# Fitting a nanobody to a DUF1659 protein

How can one binder surface suit both oily side chains, which favor burial, and charged or polar ones, which need partners if they lose their water? A site formed by helices, strands and loops on a DUF1659 domain-containing protein from Bacillota poses this problem.

Target sequence: MAMENVKEKLALKLELDGGMVNGKQKILSKTFSQIKTTADDGNLHTAAKTIANLQQKSLLKVQKVETTTLINQ

Starting nanobody (VHH): QVQLVESGGGLVQPGGSLRLSCAASGFIDDILMLNWYRQVPGQGLEWVTSIESDGDTDYADSVKGRFTVSRDNPKSTVSLQMNSLKPEDTGVYYCMALTFPDGVSEHWGQGTQVTVSS

The two are predicted to dock like this:
């Protein structure tokens, strides 16, 4: 049985350190939707690191979020 | 090949307002975010604000509540409305586009001078 998977969407998600607010670490989330589904993981991570550095914030987490349609042929 | 042109800088009294514009041209479909930076005299380059391709915005703490970034024209113009200006906001303001065609690239404008002085 062969599955045909169709990548529909890819988003890059970041969590950045927003500093301390009332003694608690603030987590800032960023999501960039509409990334080409062919994007390379290494290049995605580099983009996330670049974004964090440009905003002078520490990068805490990088995620790739894909939506894939599963089709049974 | 993204090109950016800033405009709208000038001299304004403390408490005044200015509206900066950043016009992008070239291969603009690859833009992830547009950013405003400023070079304040005696300090390094400082991030001010970002607007992402999906419209989400983020601000440095020093300008929150006073500055608003927006897209005025979906084709490639981003504006920075600066209200309640202070002498410490004086500097050269740069627009920067972060693009992701095959990897990440930065594209910088020439800058526009903002002077807040009595």
């Amino acid at each position: 049985m062969a599955m045909e998977n169709v990548k529909e969407k890819l988003a890059l998600k970041l969590e950045l350190d927003g500093g301390m607010v009332n003694g608690k670490q603030k987590i800032l989330s960023k999501t960039f939707s509409q990334i080409k589904t062919t994007a390379d993981d290494g290049n995605l991570h580099t983009a996330a690191k670049t974004i964090a550095n440009l905003q002078q914030k520490s990068l805490l987490k990088v995620q790739k979020v894909e939506t894939t349609t599963l089709i049974n042929q | 090949q993204v090109q950016l042109v800033e405009s709208g800088g000038g001299l304004v009294q403390p408490g005044g307002s200015l509206r900066l514009s950043c016009a992008a041209s070239g291969f603009i479909d690859d833009i992830l975010m547009l950013n405003w930076y400023r070079q304040v005299p005696g300090q390094g380059l400082e991030w001010v604000t970002s607007i992402e391709s999906d419209g989400d915005t983020d601000y440095a703490d020093s300008v929150k509540g006073r500055f608003t970034v927006s897209r005025d024209n979906p084709k490639s113009t981003v504006s920075l409305q600066m209200n309640s200006l202070k002498p410490e906001d004086t500097g050269v303001y740069y627009c920067m586009a972060l693009t992701f065609p095959d990897g990440v690239s930065e594209h910088w404008g020439q800058g526009t001078q903002v002077t807040v002085s009595s």

All structures and binding effects here are computed, so treat them as plausible estimates rather than measurements. Numbering runs sequentially along each chain, without an antibody numbering scheme. Every replacement is in the nanobody's binding loops, CDR1 to CDR3.

## 1. What do D58I, L98A and F100V do?

Predicted affinity falls, and the mutant cannot be placed reliably. Originally, Asp58 in CDR2 pairs with target Lys30, while in CDR3 Leu98 rests on target Ile51 and Leu54, and Phe100 on Ala39, Asn43, Leu44 and Ala47. Lost charge or lost bulk could be responsible.

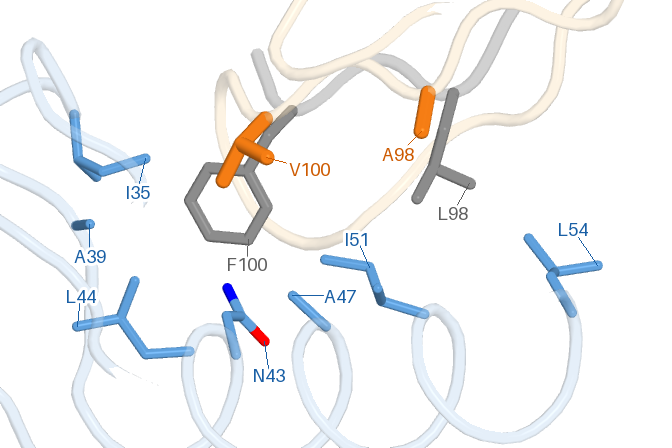
F100V and L98A near target Leu44, Ala47, Ile51 and Leu54, with old side chains gray, new ones orange and target residues blue. Dashes in these pictures mark polar contacts in a single prediction; the discussion ignores those that don't recur across predictions.

## 2. How do M33L and D102Y fare?

They are predicted to be damaging. Met33 in CDR1 lies against target Ile51, and Asp102 in CDR3 makes a backbone hydrogen bond to target Asn43. With no dependable model of the mutant, the cause stays open.

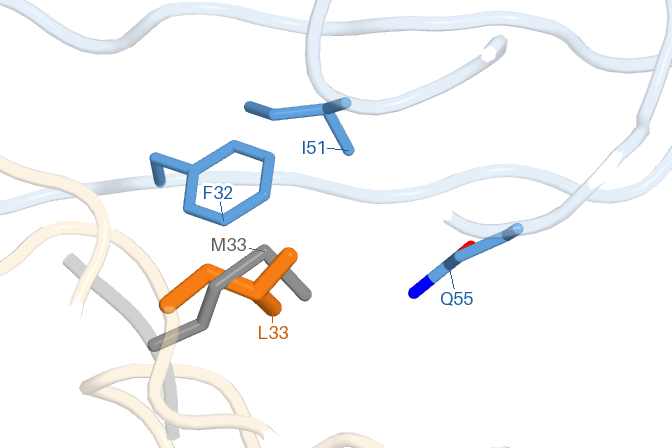
M33L beside target Phe32, Ile51 and Gln55.

## 3. What follows from F100L, D102N and V104Q?

This CDR3 mutant is expected to be a weaker binder, and its position is uncertain. It gives up a ring and a charge, and puts a polar amide where Val104 meets target Ala47 and Thr50, possibly a poor place to bury one.

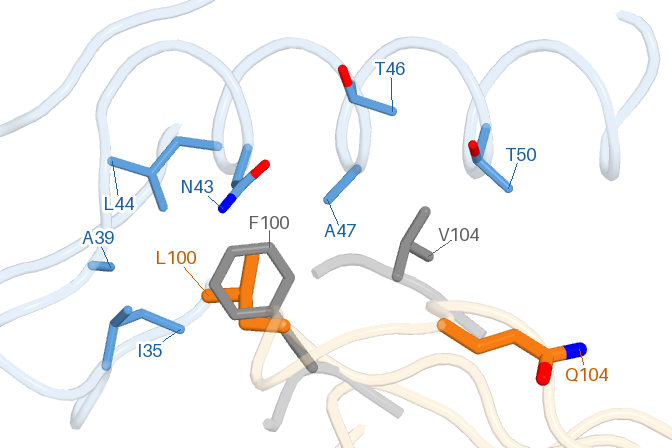
F100L and V104Q near target Asn43, Leu44, Ala47 and Thr50.

## 4. What happens with L98W and V104I?

Predicted affinity drops, again without a trustworthy arrangement. Both side chains grow, and tryptophan may be too large for Leu98's place against target Ile51 and Leu54.

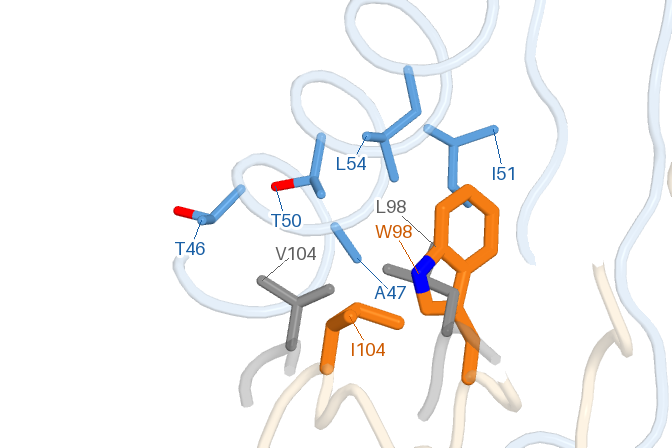
L98W and V104I near target Ala47, Thr50, Ile51 and Leu54.

## 5. What comes of E52F, M96F and V104L?

They are predicted to be tolerated, ranking about level, and are not kept. In CDR2, Phe52 trades glutamate's salt bridge with target Lys30 for packing on Lys30, Phe32 and Gln55. Binder Asp56 takes up the charge pairing, perhaps compensating. Phe96 and Leu104 in CDR3 keep their predecessors' partners.

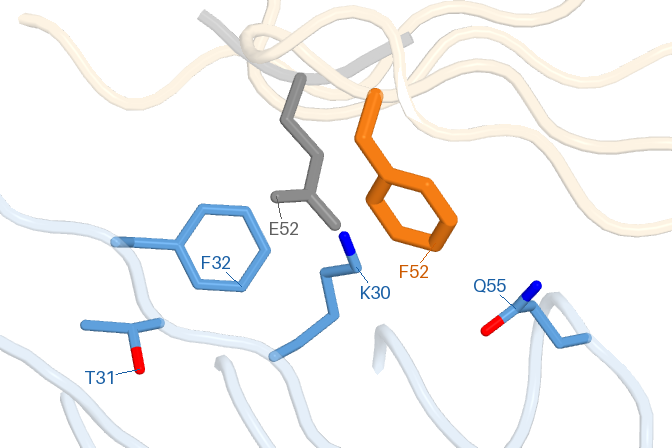
E52F beside target Lys30, Phe32 and Gln55.

## 6. What do N35L and V104P do?

They are predicted to be advantageous, giving a new best design so far. In CDR1, Asn35 only grazes target Gln55, whereas Leu35 packs on Leu54. Pro104 adds target Thr46 to valine's partners, Ala47 and Thr50. Extra nonpolar burial or a stiffer CDR3 could explain the gain.

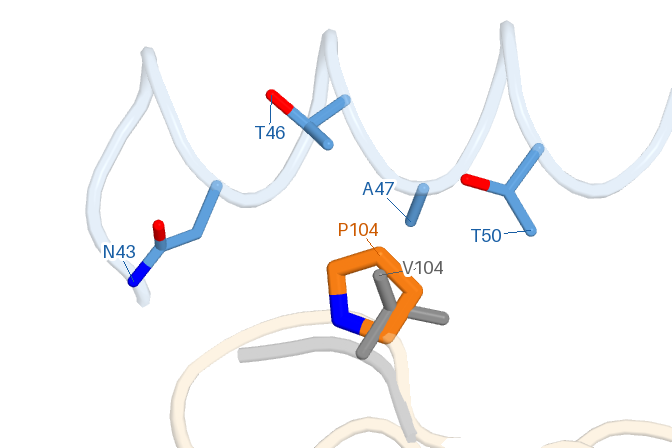
V104P beside target Thr46, Ala47 and Thr50.

## 7. How do L35S and E106V fare?

The mutant is expected to be a weaker binder. Little Ser35 has no lasting contact, and binder Leu98 also loses target Leu54. Val106 in CDR3, like the glutamate before it, just brushes target Thr50 and Leu54, so reduced packing on Leu54 seems the likelier cost.

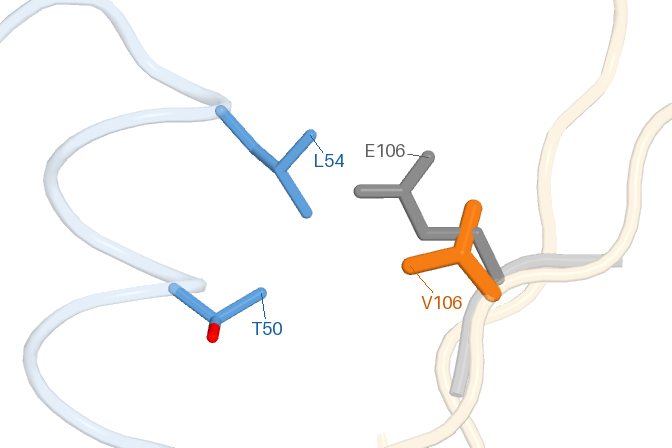
E106V beside target Thr50 and Leu54.

## 8. What follows from L32I, L35Y and P104I?

Predicted affinity falls. Ile32 in CDR1 stays on target Phe32, and Ile104 exchanges Thr46 for Ile51. Tyr35 keeps target Leu54 and hydrogen-bonds to Gln55, but binder Ser50 loses its own bond to Gln55. A new hydrogen bond may thus merely displace an old one.

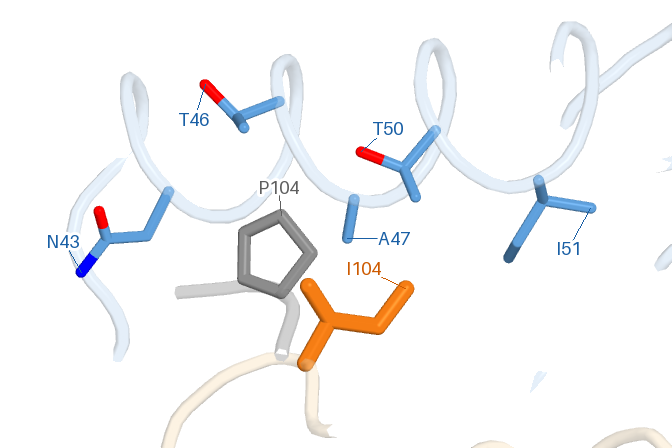
P104I near target Thr46, Ala47, Thr50 and Ile51.

## 9. What happens with L35I and L98I?

They are predicted to be severely damaging, leaving no convincing complex. Both leucines pack on target Leu54 in the best design so far. Isoleucine is equally large but branches nearer the backbone, suggesting that shape matters at one or both positions.

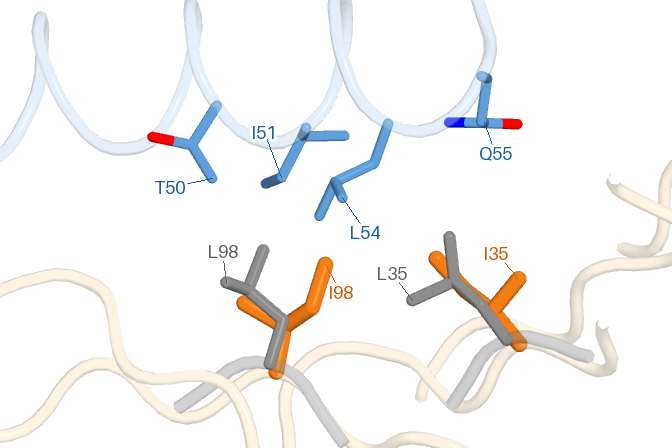
L35I and L98I near target Thr50, Ile51, Leu54 and Gln55.

## 10. What comes of L32E, L98I and D102L?

Expect a weaker binder. Ile98 keeps target Leu54 but loses Thr50 and Ile51, consistent with a poorer shape. Glu32 sets a charge against target Phe32, while Leu102 rests on Lys36 and lacks the backbone bond to Asn43. Each could contribute.

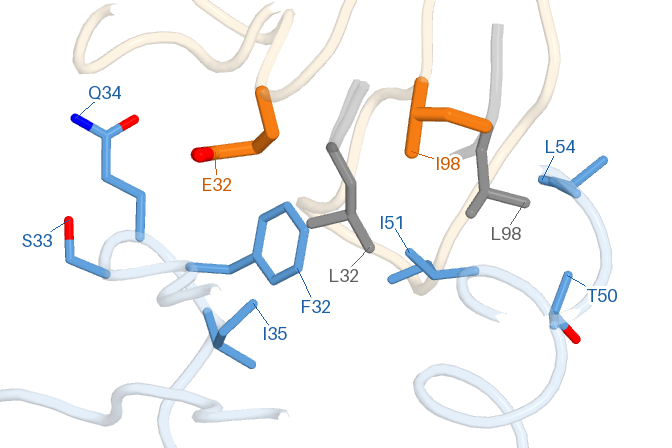
L32E and L98I near target Phe32, Thr50, Ile51 and Leu54.

## 11. What do D56N, F100H and P104R do?

Predicted affinity falls sharply, and no placement is reliable. Asp56 in CDR2 has only marginal contact to lose. The likelier trouble is putting polar histidine and charged arginine where Phe100 and Pro104 cover the largely nonpolar surface around target Ala47.

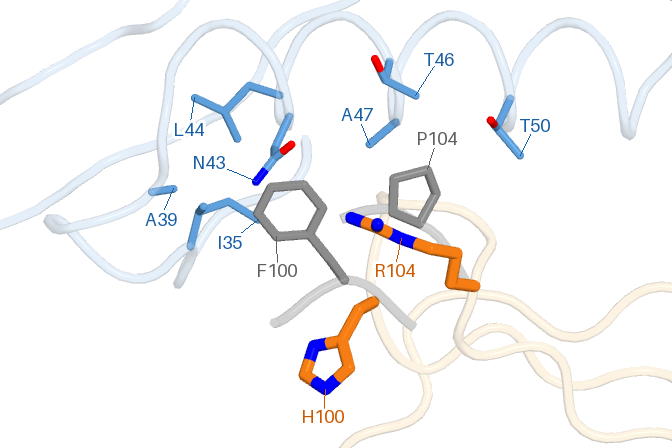
F100H and P104R near target Ile35, Leu44, Ala47 and Thr50.

## 12. How do D58Y and F100Q fare?

The mutant is expected to be a much weaker binder, with an unresolved position. Tyrosine cannot make Asp58's salt bridge, now with target Lys57, and glutamine is probably a poor substitute for a ring against target Ile35 and Leu44.

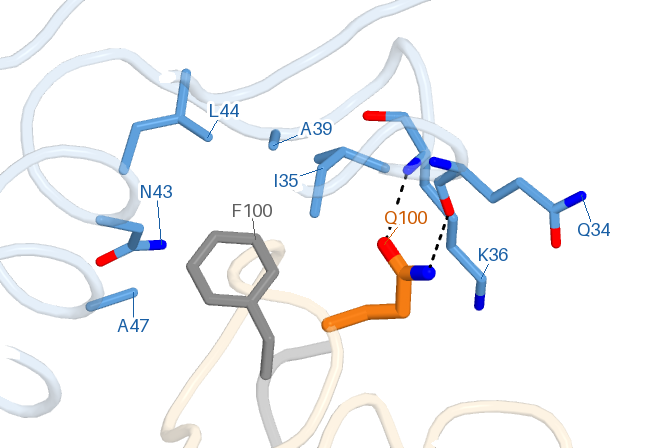
F100Q near target Ile35, Ala39, Leu44 and Ala47.

## 13. What follows from L32I and D58G?

They are predicted to be damaging. Ile32 retains target Phe32, but Gly58 abandons Lys57, and binder Phe100 slips off target Ala39. The missing salt bridge is a plausible cause, though not separable from the change at 32.

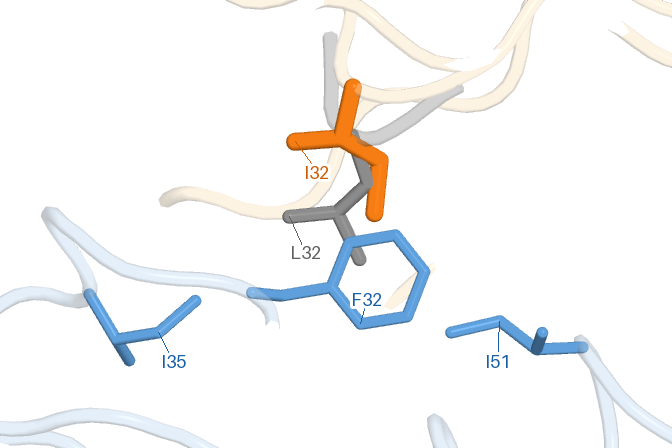
L32I near target Phe32, Ile35 and Ile51.

## 14. What happens with L35N and F100S?

Predicted affinity drops steeply, and the complex cannot be modelled with confidence. Small polar residues replace the nonpolar ones covering target Leu54 and Leu44. Since the starting design accommodates Asn35, suspicion falls more on Ser100.

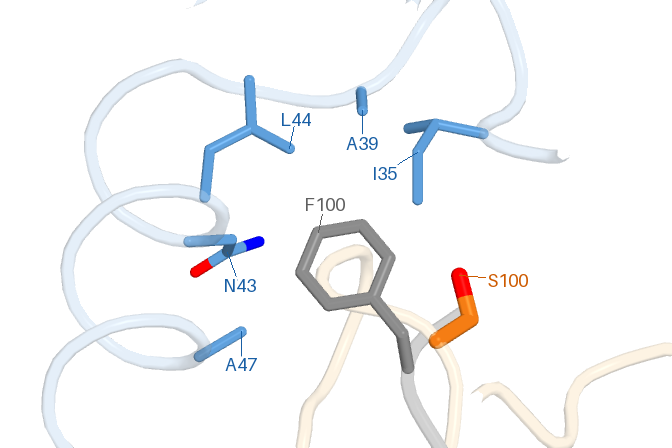
F100S near target Ile35, Ala39, Leu44 and Ala47.

## 15. What comes of D30I and G103E?

Predicted affinity rises, and this becomes the best design so far. Asp30 in CDR1 has no steady partner, whereas Ile30 packs on target Gln34, perhaps extending the interface. Glu103 in CDR3 only skims target Asn43, as glycine did. Binder Asp58 switches from target Lys57 to Lys30.

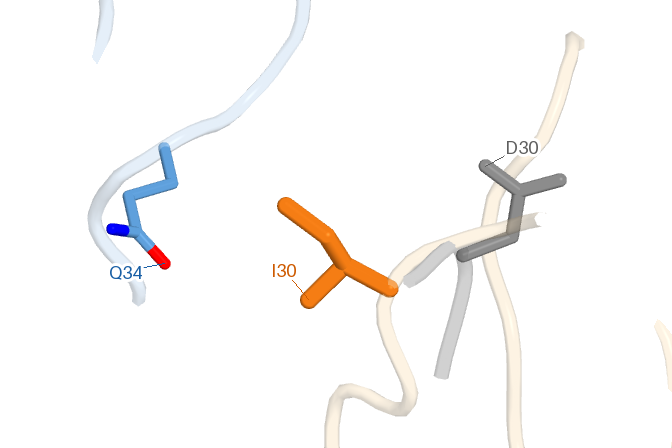
D30I beside target Gln34.

## 16. What do M33L, P101G and E106I do?

They are predicted to be advantageous, and all are carried forward. Leu33 keeps target Ile51 and exchanges Phe32 for Gln55. Ile106 packs on target Leu54, which glutamate hardly reached. These gains may outweigh the backbone hydrogen bond to target Lys36 lost with Pro101 in CDR3. M33L also appears in mutant 2, so its companions or background evidently matter.

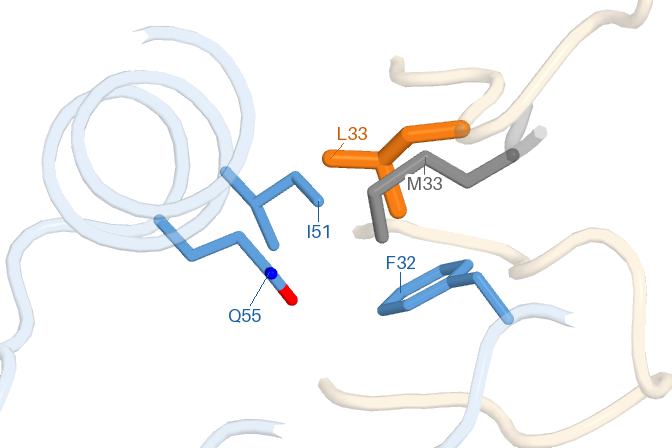
M33L near target Phe32, Ile51 and Gln55.

## 17. How do I30S and L33Y fare?

This mutant is expected to be a far weaker binder. Ser30 lets go of target Gln34. Tyr33 adds target Phe32 and a hydrogen bond to Gln55, yet binder Ser50 stops packing on Gln55 and Asp56 loses its salt bridge to Lys30. The larger ring may disturb its neighbors.

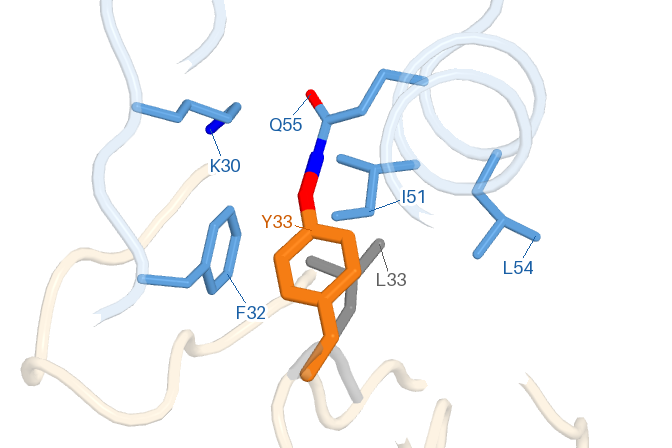
L33Y near target Lys30, Phe32, Ile51 and Gln55.

## 18. What follows from F100L and E103D?

Predicted affinity falls. Leu100 holds target Ile35 and Ala47 but loses Ala39, Asn43 and Leu44. Asp103 hydrogen-bonds to Asn43, where glutamate had come to pack, apparently without making up for the missing ring.

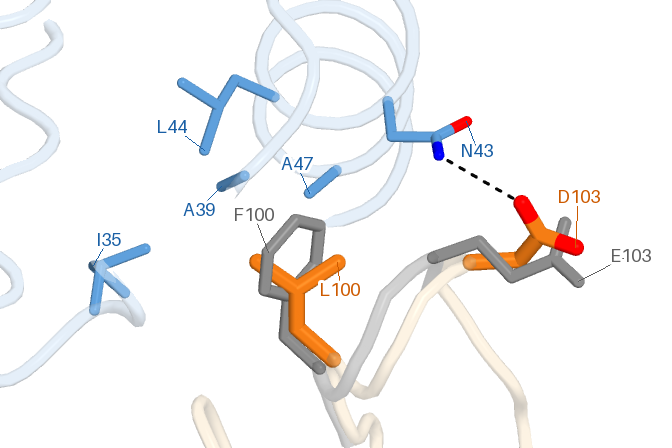
F100L and E103D near target Ile35, Asn43, Leu44 and Ala47.

## What does this target want?

Mutant 16 is the best overall, with a confidently modelled interface and a predicted affinity far above the start. It carries D30I, M33L, N35L, P101G, G103E, V104P and E106I.

Final nanobody: QVQLVESGGGLVQPGGSLRLSCAASGFIDIILLLLWYRQVPGQGLEWVTSIESDGDTDYADSVKGRFTVSRDNPKSTVSLQMNSLKPEDTGVYYCMALTFGDEPSIHWGQGTQVTVSS

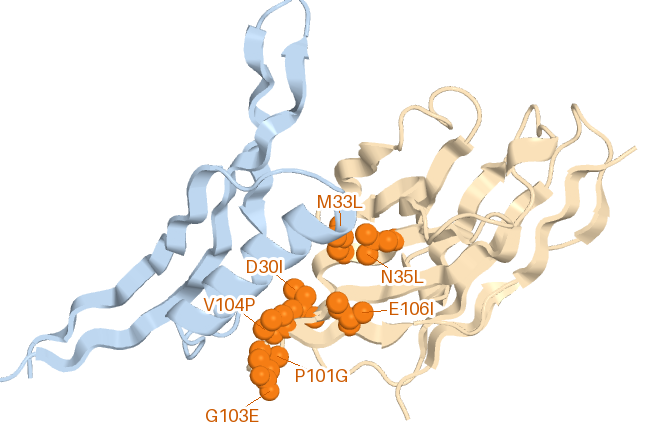
The final complex, with the target pale blue, the binder pale orange and side chains that differ from the start as orange spheres.

Because replacements come in groups, individual preferences remain inferences. The predictions favor nonpolar cover for the target's helical surface: Phe100 over Leu44 and Ala47, Pro104 by Thr46, Leu33 and Leu98 on Ile51, and Leu35, Met96, Leu98 and Ile106 around Leu54. Binder Leu32 and Ile30 extend the packing to target Phe32 and Gln34.

Polar partners complete the predicted fit. Framework Tyr37 hydrogen-bonds to the backbone of target Leu54 and Ser50 to Gln55, on which Trp47 packs. Binder acids at 52, 56, 58 and 102 meet target Lys30, Lys57 and Lys36, although a mutant with phenylalanine at 52 holds level.

The predictions argue against smaller or polar residues at 100, departures from leucine at 35 or 98, long polar side chains at 104, tyrosine at 33, and removing the acid at 58 or 102.